Designing a nanobody against a Hymenobacter STAS/SEC14 protein

The target is a STAS/SEC14 domain-containing protein from Hymenobacter.

Target sequence: MLRLLYHSPTLSIEADEYHGWLYANWRHVPGLPAVQGGCAAILDCLQQTGYCRILNDNRLVCSLWAEAAEWVGRTFMPQLDAAGVRHLAWINARSMYGRLSSSQAVAYTERPHTRLFDDYAEAVAWLRAAEGP

Starting nanobody, numbered sequentially along the chain: QVQLVETGGGLVQAGGSLRLSCATSGFTVSSYIMGWYRQAPGKERELVASIRKGGRLYYADSVKGRFTISRDNAKNTISLEMNSLKPDDTAVYYCNILGGLSLGGGNWGQGTQVTVSS

The predicted pose of the binder on its target:
């Protein structure tokens, strides 16, 4: 069901062909350049697939990325909206710093419609229930 | 090779209009999501408008209703019509592919300066 579209030390992106969304699974994130590179890869995968929903998984992120939160919220999120993304389910990192960074990033944007989760199954359920116009 | 050349900038009084043009080569504009970005001094580059493969449009809230993006597939160009300009619109304007950085890195043109005086 999952088809690999992109892989790097920081990020894998798979097409979930059953649900019709991108699954972005982040890992070791050494800094802002790695965040920016991964975000560009997500945009490329959206153009390839035409999907309008993303499951963004940070559970394996164990590094600080707080310095990137404003960039993600102010710069990347508008690009997702422009690419046609309507819903973004964002699964928090387990660390307190990762959770704070995600909350900060989401606070800068109204679109795409983004919701934070701690539980994978809850994120999937919400994203399944989200339908575009 | 991917190349992008922005033109049409200049100095204009508040309330004025400008039309920016982006000449591209090395790829087909209709095959990608194309965007206009702007960067004011000391600020991050931000997306202000984009046009998708199917023609669906995006505008940042700050420019909605004032700016119009368009694409000419025969000329391989995109344009930005800017009306009711405000001093806050002052920036260098760039066109580019959304994402596209993985296709060769660093594809930004020189940009075109737009300056809006009060």
């Amino acid at each position: 069901m999952l088809r690999l579209l992109y892989h790097s030390p920081t990020l894998s992106i798979e097409a979930d062909e059953y649900h019709g969304w991108l699954y972005a699974n982040w890992r070791h994130v050494p800094g802002l350049p790695a965040v920016q590179g991964g975000c560009a890869a997500i945009l490329d995968c959206l153009q390839q697939t035409g999907y309008c929903r993303i499951l963004n998984d940070n559970r394996l992120v164990c590094s600080l990325w707080a310095e990137a939160a404003e960039w993600v919220g102010r710069t990347f999120m508008p690009q997702l909206d422009a690419a046609g993304v309507r819903h973004l389910a964002w699964i928090n990192a387990r660390s307190m710093y990762g959770r704070l960074s995600s909350s900060q990033a989401v606070a800068y944007t109204e679109r795409p419609h983004t919701r934070l989760f701690d539980d994978y199954a809850e994120a999937v359920a919400w994203l399944r229930a989200a339908e575009g116009p | 090779q991917v190349q992008l050349v922005e033109t049409g900038g200049g100095l204009v009084q508040a309330g004025g209009s400008l039309r920016l043009s982006c000449a591209t080569s090395g790829f087909t504009v209709s095959s990608y999501i194309m965007g206009w970005y702007r960067q004011a001094p000391g600020k991050e580059r931000e997306l202000v408008a984009s046009i998708r493969k199917g023609g669906r449009l995006y505008y940042a809230d700050s420019v909605k209703g004032r700016f119009t993006i368009s694409r000419d597939n025969a000329k391989n160009t995109i344009s930005l019509e800017m009306n009711s300009l405000k001093p806050d619109d002052t920036a260098v304007y760039y066109c580019n592919i959304l994402g596209g950085l993985s296709l060769g890195g660093g594809n930004w043109g020189q940009g075109t300066q737009v300056t809006v005086s009060s």

All structures and binding effects here are computed predictions, not experimental findings.

What's the binding verdict on the first trial, Leu101Glu in the binder's CDR3 loop? Prediction: unfavorable, with much weaker binding. Leu101 only grazes the target's Ala40, yet with glutamate there the nanobody has no reliable placement on the target. A plausible reason is that a negative charge sits poorly beside a nonpolar alanine and near the target's acidic Asp44.

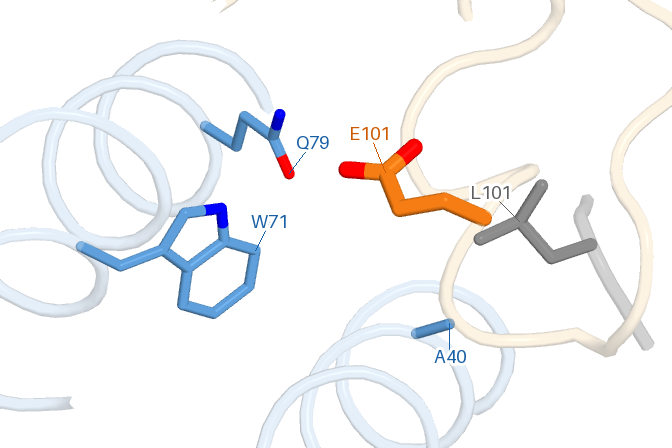
Leu101Glu overlaid on the earlier pose, with the old side chain in gray, the new one in orange and target residues Ala40, Trp71 and Gln79 in blue. Here and below, any dashes link polar atoms that lie close in one sampled model; only those that persist from model to model count as bonds in the text.

Is the Arg52Met variant, altered in CDR2, going to bind the target worse? Prediction: yes, far worse. Arg52 lightly touches the target's Ala82, Ala83 and Gly84, where a helix ends, and methionine leaves the binding arrangement uncertain. Helix ends like this expose backbone carbonyls, which may suit arginine's positive charge and hydrogen-bond donors.

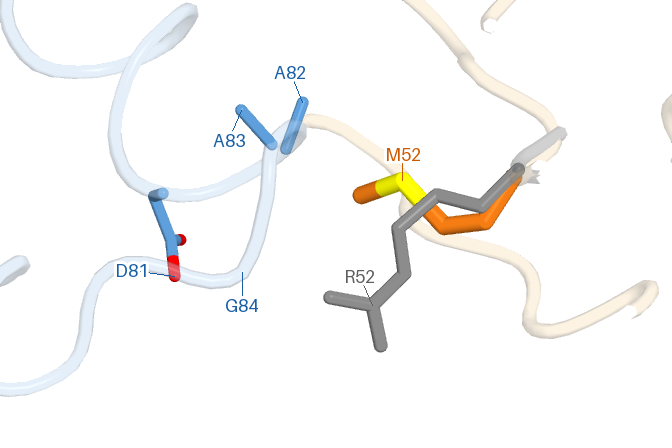
Arg52Met overlaid on the earlier pose, beside target residues Asp81, Ala82, Ala83 and Gly84.

Could Gly99His in CDR3 boost the binder's affinity? Prediction: no, it likely reduces binding sharply. Gly99 skims the target's Ala40, Leu43, Asp44 and Gln47, along one face of a helix. Histidine yields no convincing complex, perhaps because the loop lies too close to that face to fit a ring.

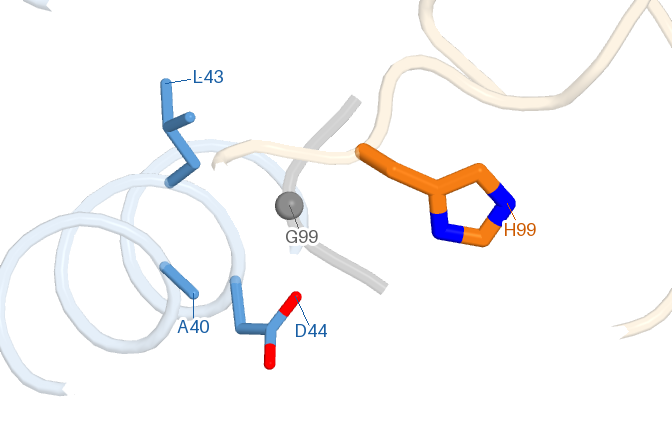
Gly99His with target residues Ala40, Leu43 and Asp44.

Briefly, what does Leu98Ala in CDR3 do to binding? Prediction: it impairs it severely. Leu98 rests against the target's Ala82 and makes a backbone hydrogen bond to its Gln47. The alanine variant cannot be placed with confidence, suggesting that nonpolar bulk helps seat the loop. The starting nanobody remains the best design so far.

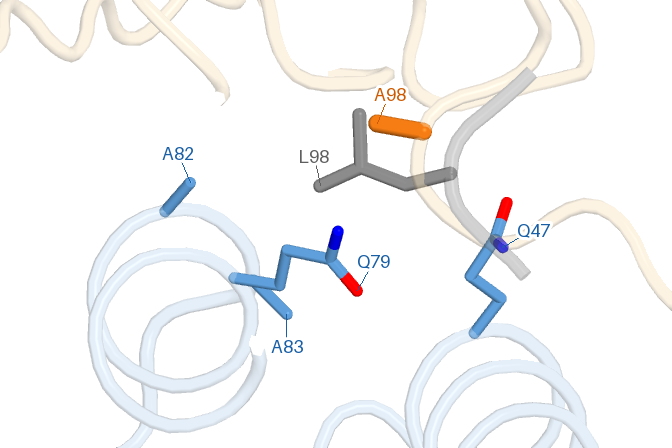
Leu98Ala overlaid on the earlier pose, with target residues Gln47, Gln79, Ala82 and Ala83.

What's the verdict on Tyr32Trp in CDR1? Prediction: favorable, with stronger binding. Tyrosine brushes the target's Gln47, while the larger tryptophan also reaches its Asp44, still only lightly. Meanwhile, the binder's Leu98 loses its packing against target Ala82. These contacts do not clearly explain the gain, but Trp32 is carried forward in the best design so far.

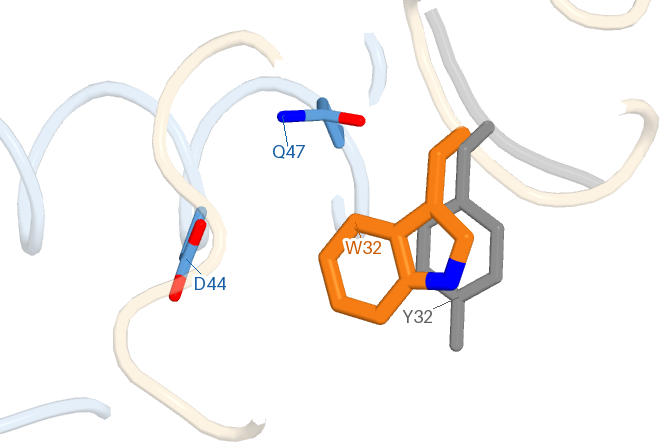
Tyr32Trp with target residues Asp44 and Gln47.

Is Tyr58Gly in CDR2 going to weaken binding? Prediction: no, the variant binds about equally well. Tyr58 lies against the target's Asp81 and Ala82, whereas glycine keeps no consistent contact. Losing the whole ring without a clear cost suggests that this packing contributes little. The substitution is not kept.

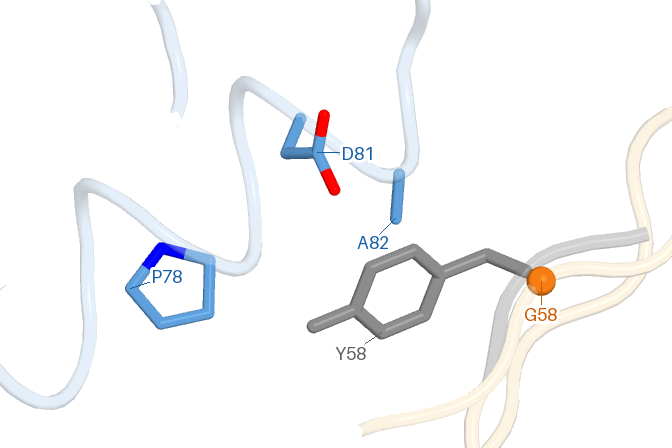
Tyr58Gly with target residues Pro78, Asp81 and Ala82.

Could Leu101Ala strengthen the binder's hold? Prediction: no, binding likely stays level. In the best design so far, Leu101 now nestles against the target's Tyr6 and Ala41 and makes a backbone hydrogen bond to its Asp44. Alanine preserves that bond and sits against target Ala40 and Ala41, so reaching Tyr6 appears optional. Leucine stays.

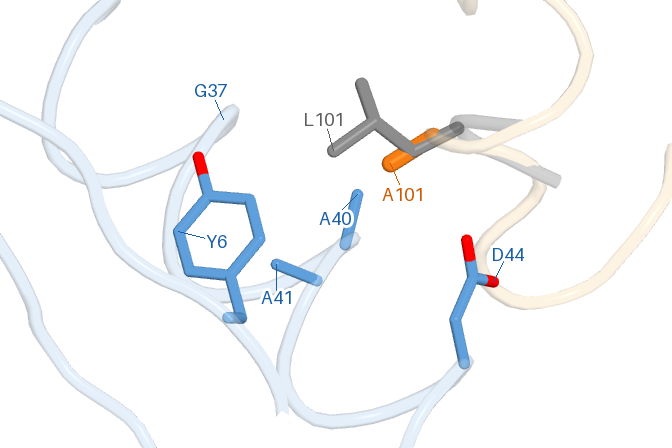
Leu101Ala with target residues Tyr6, Ala40, Ala41 and Asp44.

In short, how does Leu98Phe affect binding? Prediction: it improves it. Leu98 at this stage leans on the target's Gln79. Phenylalanine keeps that contact and the backbone hydrogen bond to target Gln47, and adds packing against Leu43 and Ala82. The larger ring seems to fill the space between two target helices more completely.

Elsewhere, the binder's Trp32 settles against target Gln47 and its framework Leu47 against target Pro78, while its Tyr58 loses packing with target Asp81. Phe98 joins Trp32 in the best design so far.

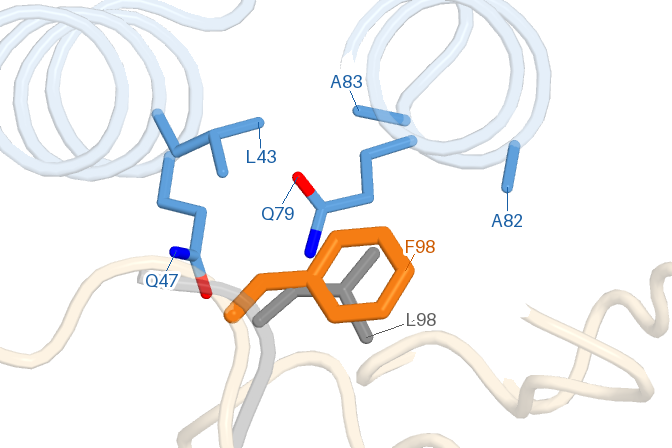
Leu98Phe with target residues Leu43, Gln47, Gln79, Ala82 and Ala83.

What's the binding verdict on Leu101Pro? Prediction: unfavorable, with far weaker binding. Leu101 contacts the target's Tyr6, Ala40 and Ala41 and has a backbone hydrogen bond to its Asp44, but the proline variant finds no dependable pose. Proline lacks a backbone amide hydrogen and restricts the chain's shape, so it may break that bond or distort CDR3.

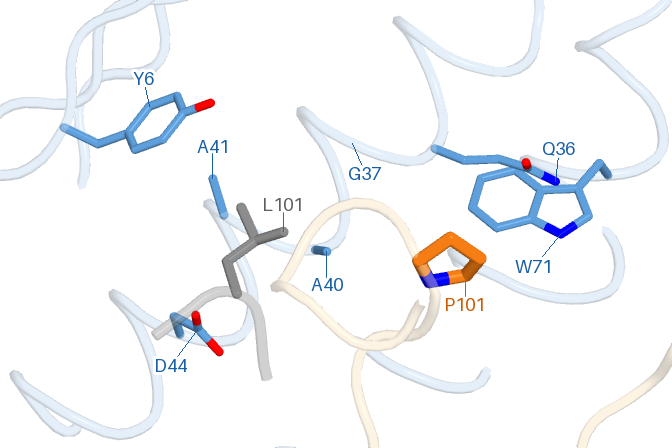
Leu101Pro overlaid on the earlier pose, with target residues including Tyr6, Ala40, Ala41 and Asp44.

Is the Trp32His variant going to bind worse? Prediction: yes, worse. Tryptophan's packing against target Gln47 dwindles to a light touch with histidine. The binder's Ser102 also loses its backbone hydrogen bond to target Asp44, although its Asp61 gains a salt bridge with target Arg111. Together with the tyrosine result, this suggests that position 32 benefits from a broad ring. Trp32 stays.

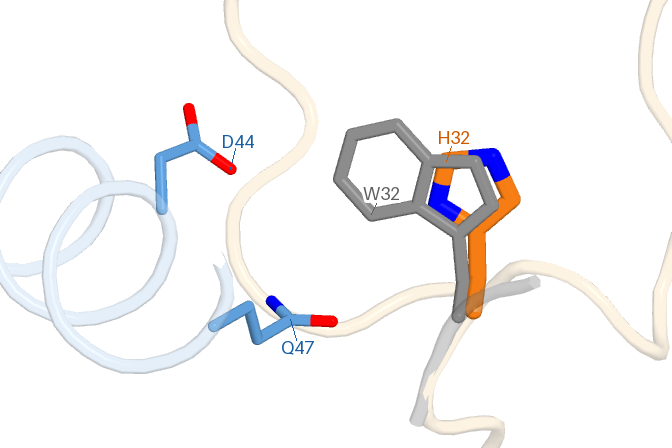
Trp32His with target residues Asp44 and Gln47.

Could Tyr58Asn boost affinity for the target? Prediction: no, binding likely stays about the same. Asparagine meets the target's Ala82 as tyrosine does, while the binder's Leu47 loses its packing against target Pro78 and Gln79. Position 58 again looks tolerant, and those framework contacts may be dispensable. Tyrosine is retained.

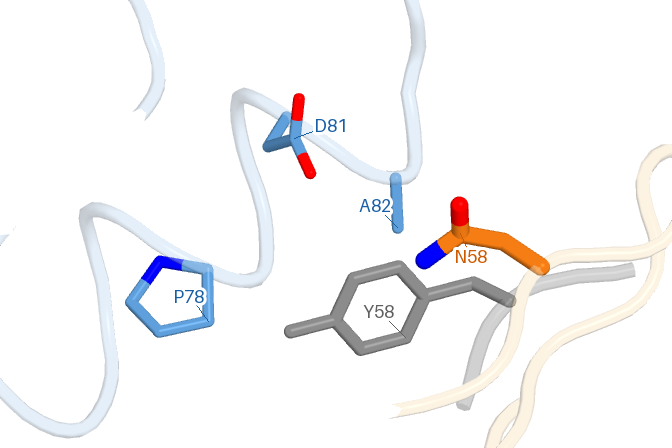
Tyr58Asn with target residues Pro78, Asp81 and Ala82.

Briefly, what does Leu101Ile mean for binding? Prediction: no real effect. Isoleucine gives up leucine's contact with target Tyr6 but keeps Ala40, Ala41 and the backbone hydrogen bond to Asp44. The salt bridge between binder Asp61 and target Arg111 appears here too, without an evident net benefit. The substitution is set aside.

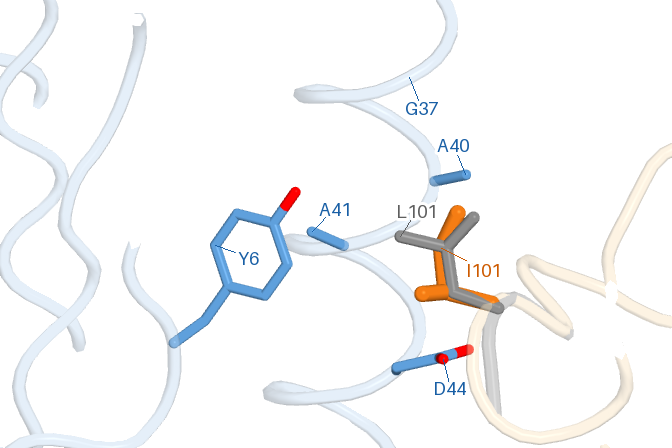
Leu101Ile with target residues Tyr6, Ala40, Ala41 and Asp44.

What's the verdict on Leu101Val? Prediction: indifferent, with no real change in binding. Valine also loses the target's Tyr6 while holding its Ala40, Ala41 and the backbone bond to Asp44. A nonpolar side chain on an undisturbed backbone seems to matter more here than size. Leucine remains in place.

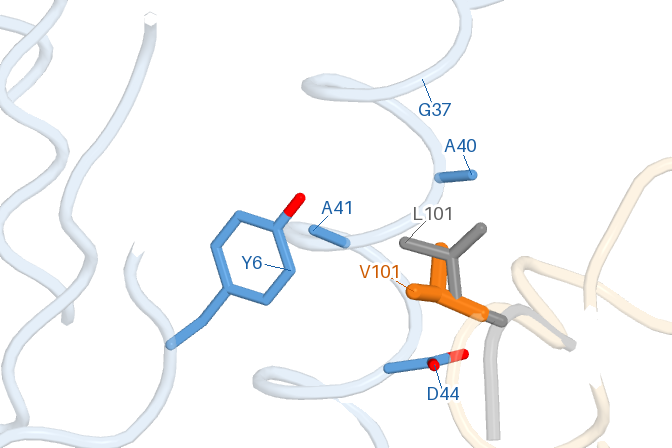
Leu101Val with target residues Tyr6, Ala40, Ala41 and Asp44.

Will the Phe98Tyr variant bind the target worse? Prediction: yes, much worse. Phe98 fits among the target's Leu43, Gln79 and Ala82, with a backbone hydrogen bond to Gln47, whereas tyrosine gives no trustworthy pose. The only addition is a hydroxyl group, which may crowd this site or be buried without a hydrogen-bond partner. Phe98 stays.

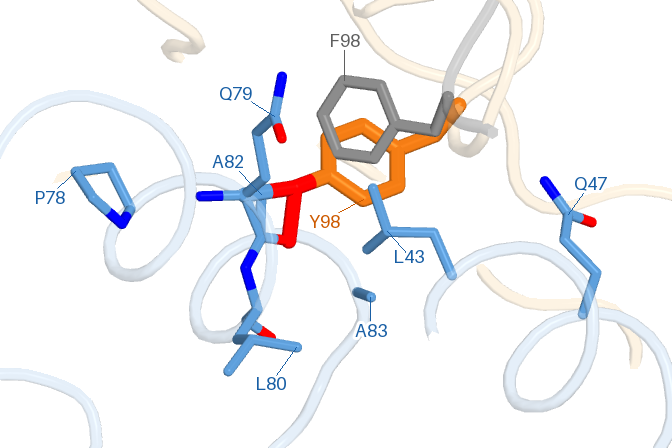
Phe98Tyr overlaid on the earlier pose, with target residues including Leu43, Gln47, Gln79 and Ala82.

Could Gly100Phe in CDR3 tighten binding? Prediction: no, it likely weakens it greatly. Gly100 makes a backbone hydrogen bond to the target's Asp44, and with phenylalanine no well-defined complex emerges. The loop may need glycine's small size or unusual backbone freedom to follow the helix.

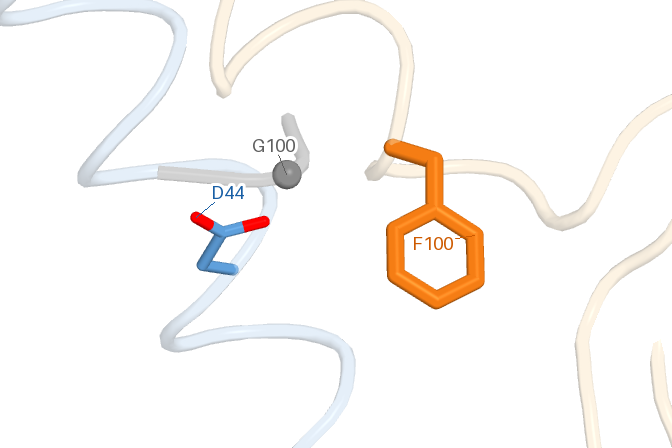
Gly100Phe with target residue Asp44.

The best design overall carries Tyr32Trp and Leu98Phe. It is predicted to bind far better than the starting nanobody, with moderate confidence in the modelled interface.

Final sequence: QVQLVETGGGLVQAGGSLRLSCATSGFTVSSWIMGWYRQAPGKERELVASIRKGGRLYYADSVKGRFTISRDNAKNTISLEMNSLKPDDTAVYYCNIFGGLSLGGGNWGQGTQVTVSS

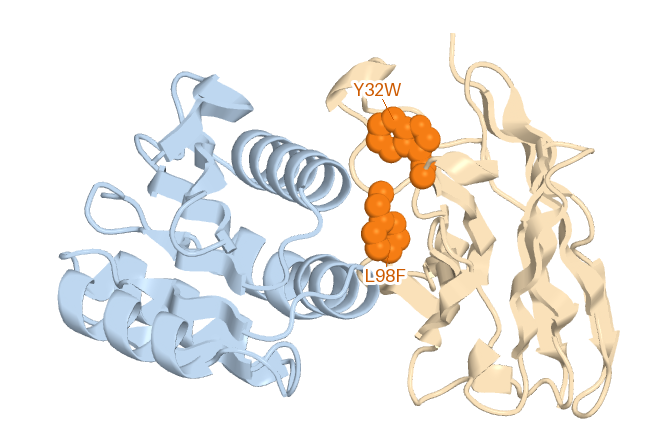
The final complex, with the target in pale blue, the binder in pale orange and the side chains changed by Tyr32Trp and Leu98Phe as orange spheres.

So what does this target want from a binder? The predictions favor a CDR3 that lies close along the helix bearing the target's Asp44 and Gln47. Binder positions 100 to 102 make backbone hydrogen bonds to Asp44, and positions 33 and 98 do so to Gln47. Of the side chains tried, phenylalanine is preferred at 98, where it spans the target's Leu43, Gln79 and Ala82, and tryptophan at 32, against target Gln47.

The predictions also favor keeping the binder's Gly99, Gly100 and Arg52, the last of which hydrogen-bonds to the backbone of target Ala83 in the final design, though each is compared with only one alternative. Binder position 101 accepts alanine, valine, isoleucine or leucine, and position 58 tolerates losing its ring.

The binder changes to avoid, on these predictions, are bulky rings at 99 or 100, glutamate or proline at 101, methionine at 52, a smaller ring at 32, and either shrinking the side chain at 98 or adding a hydroxyl to it.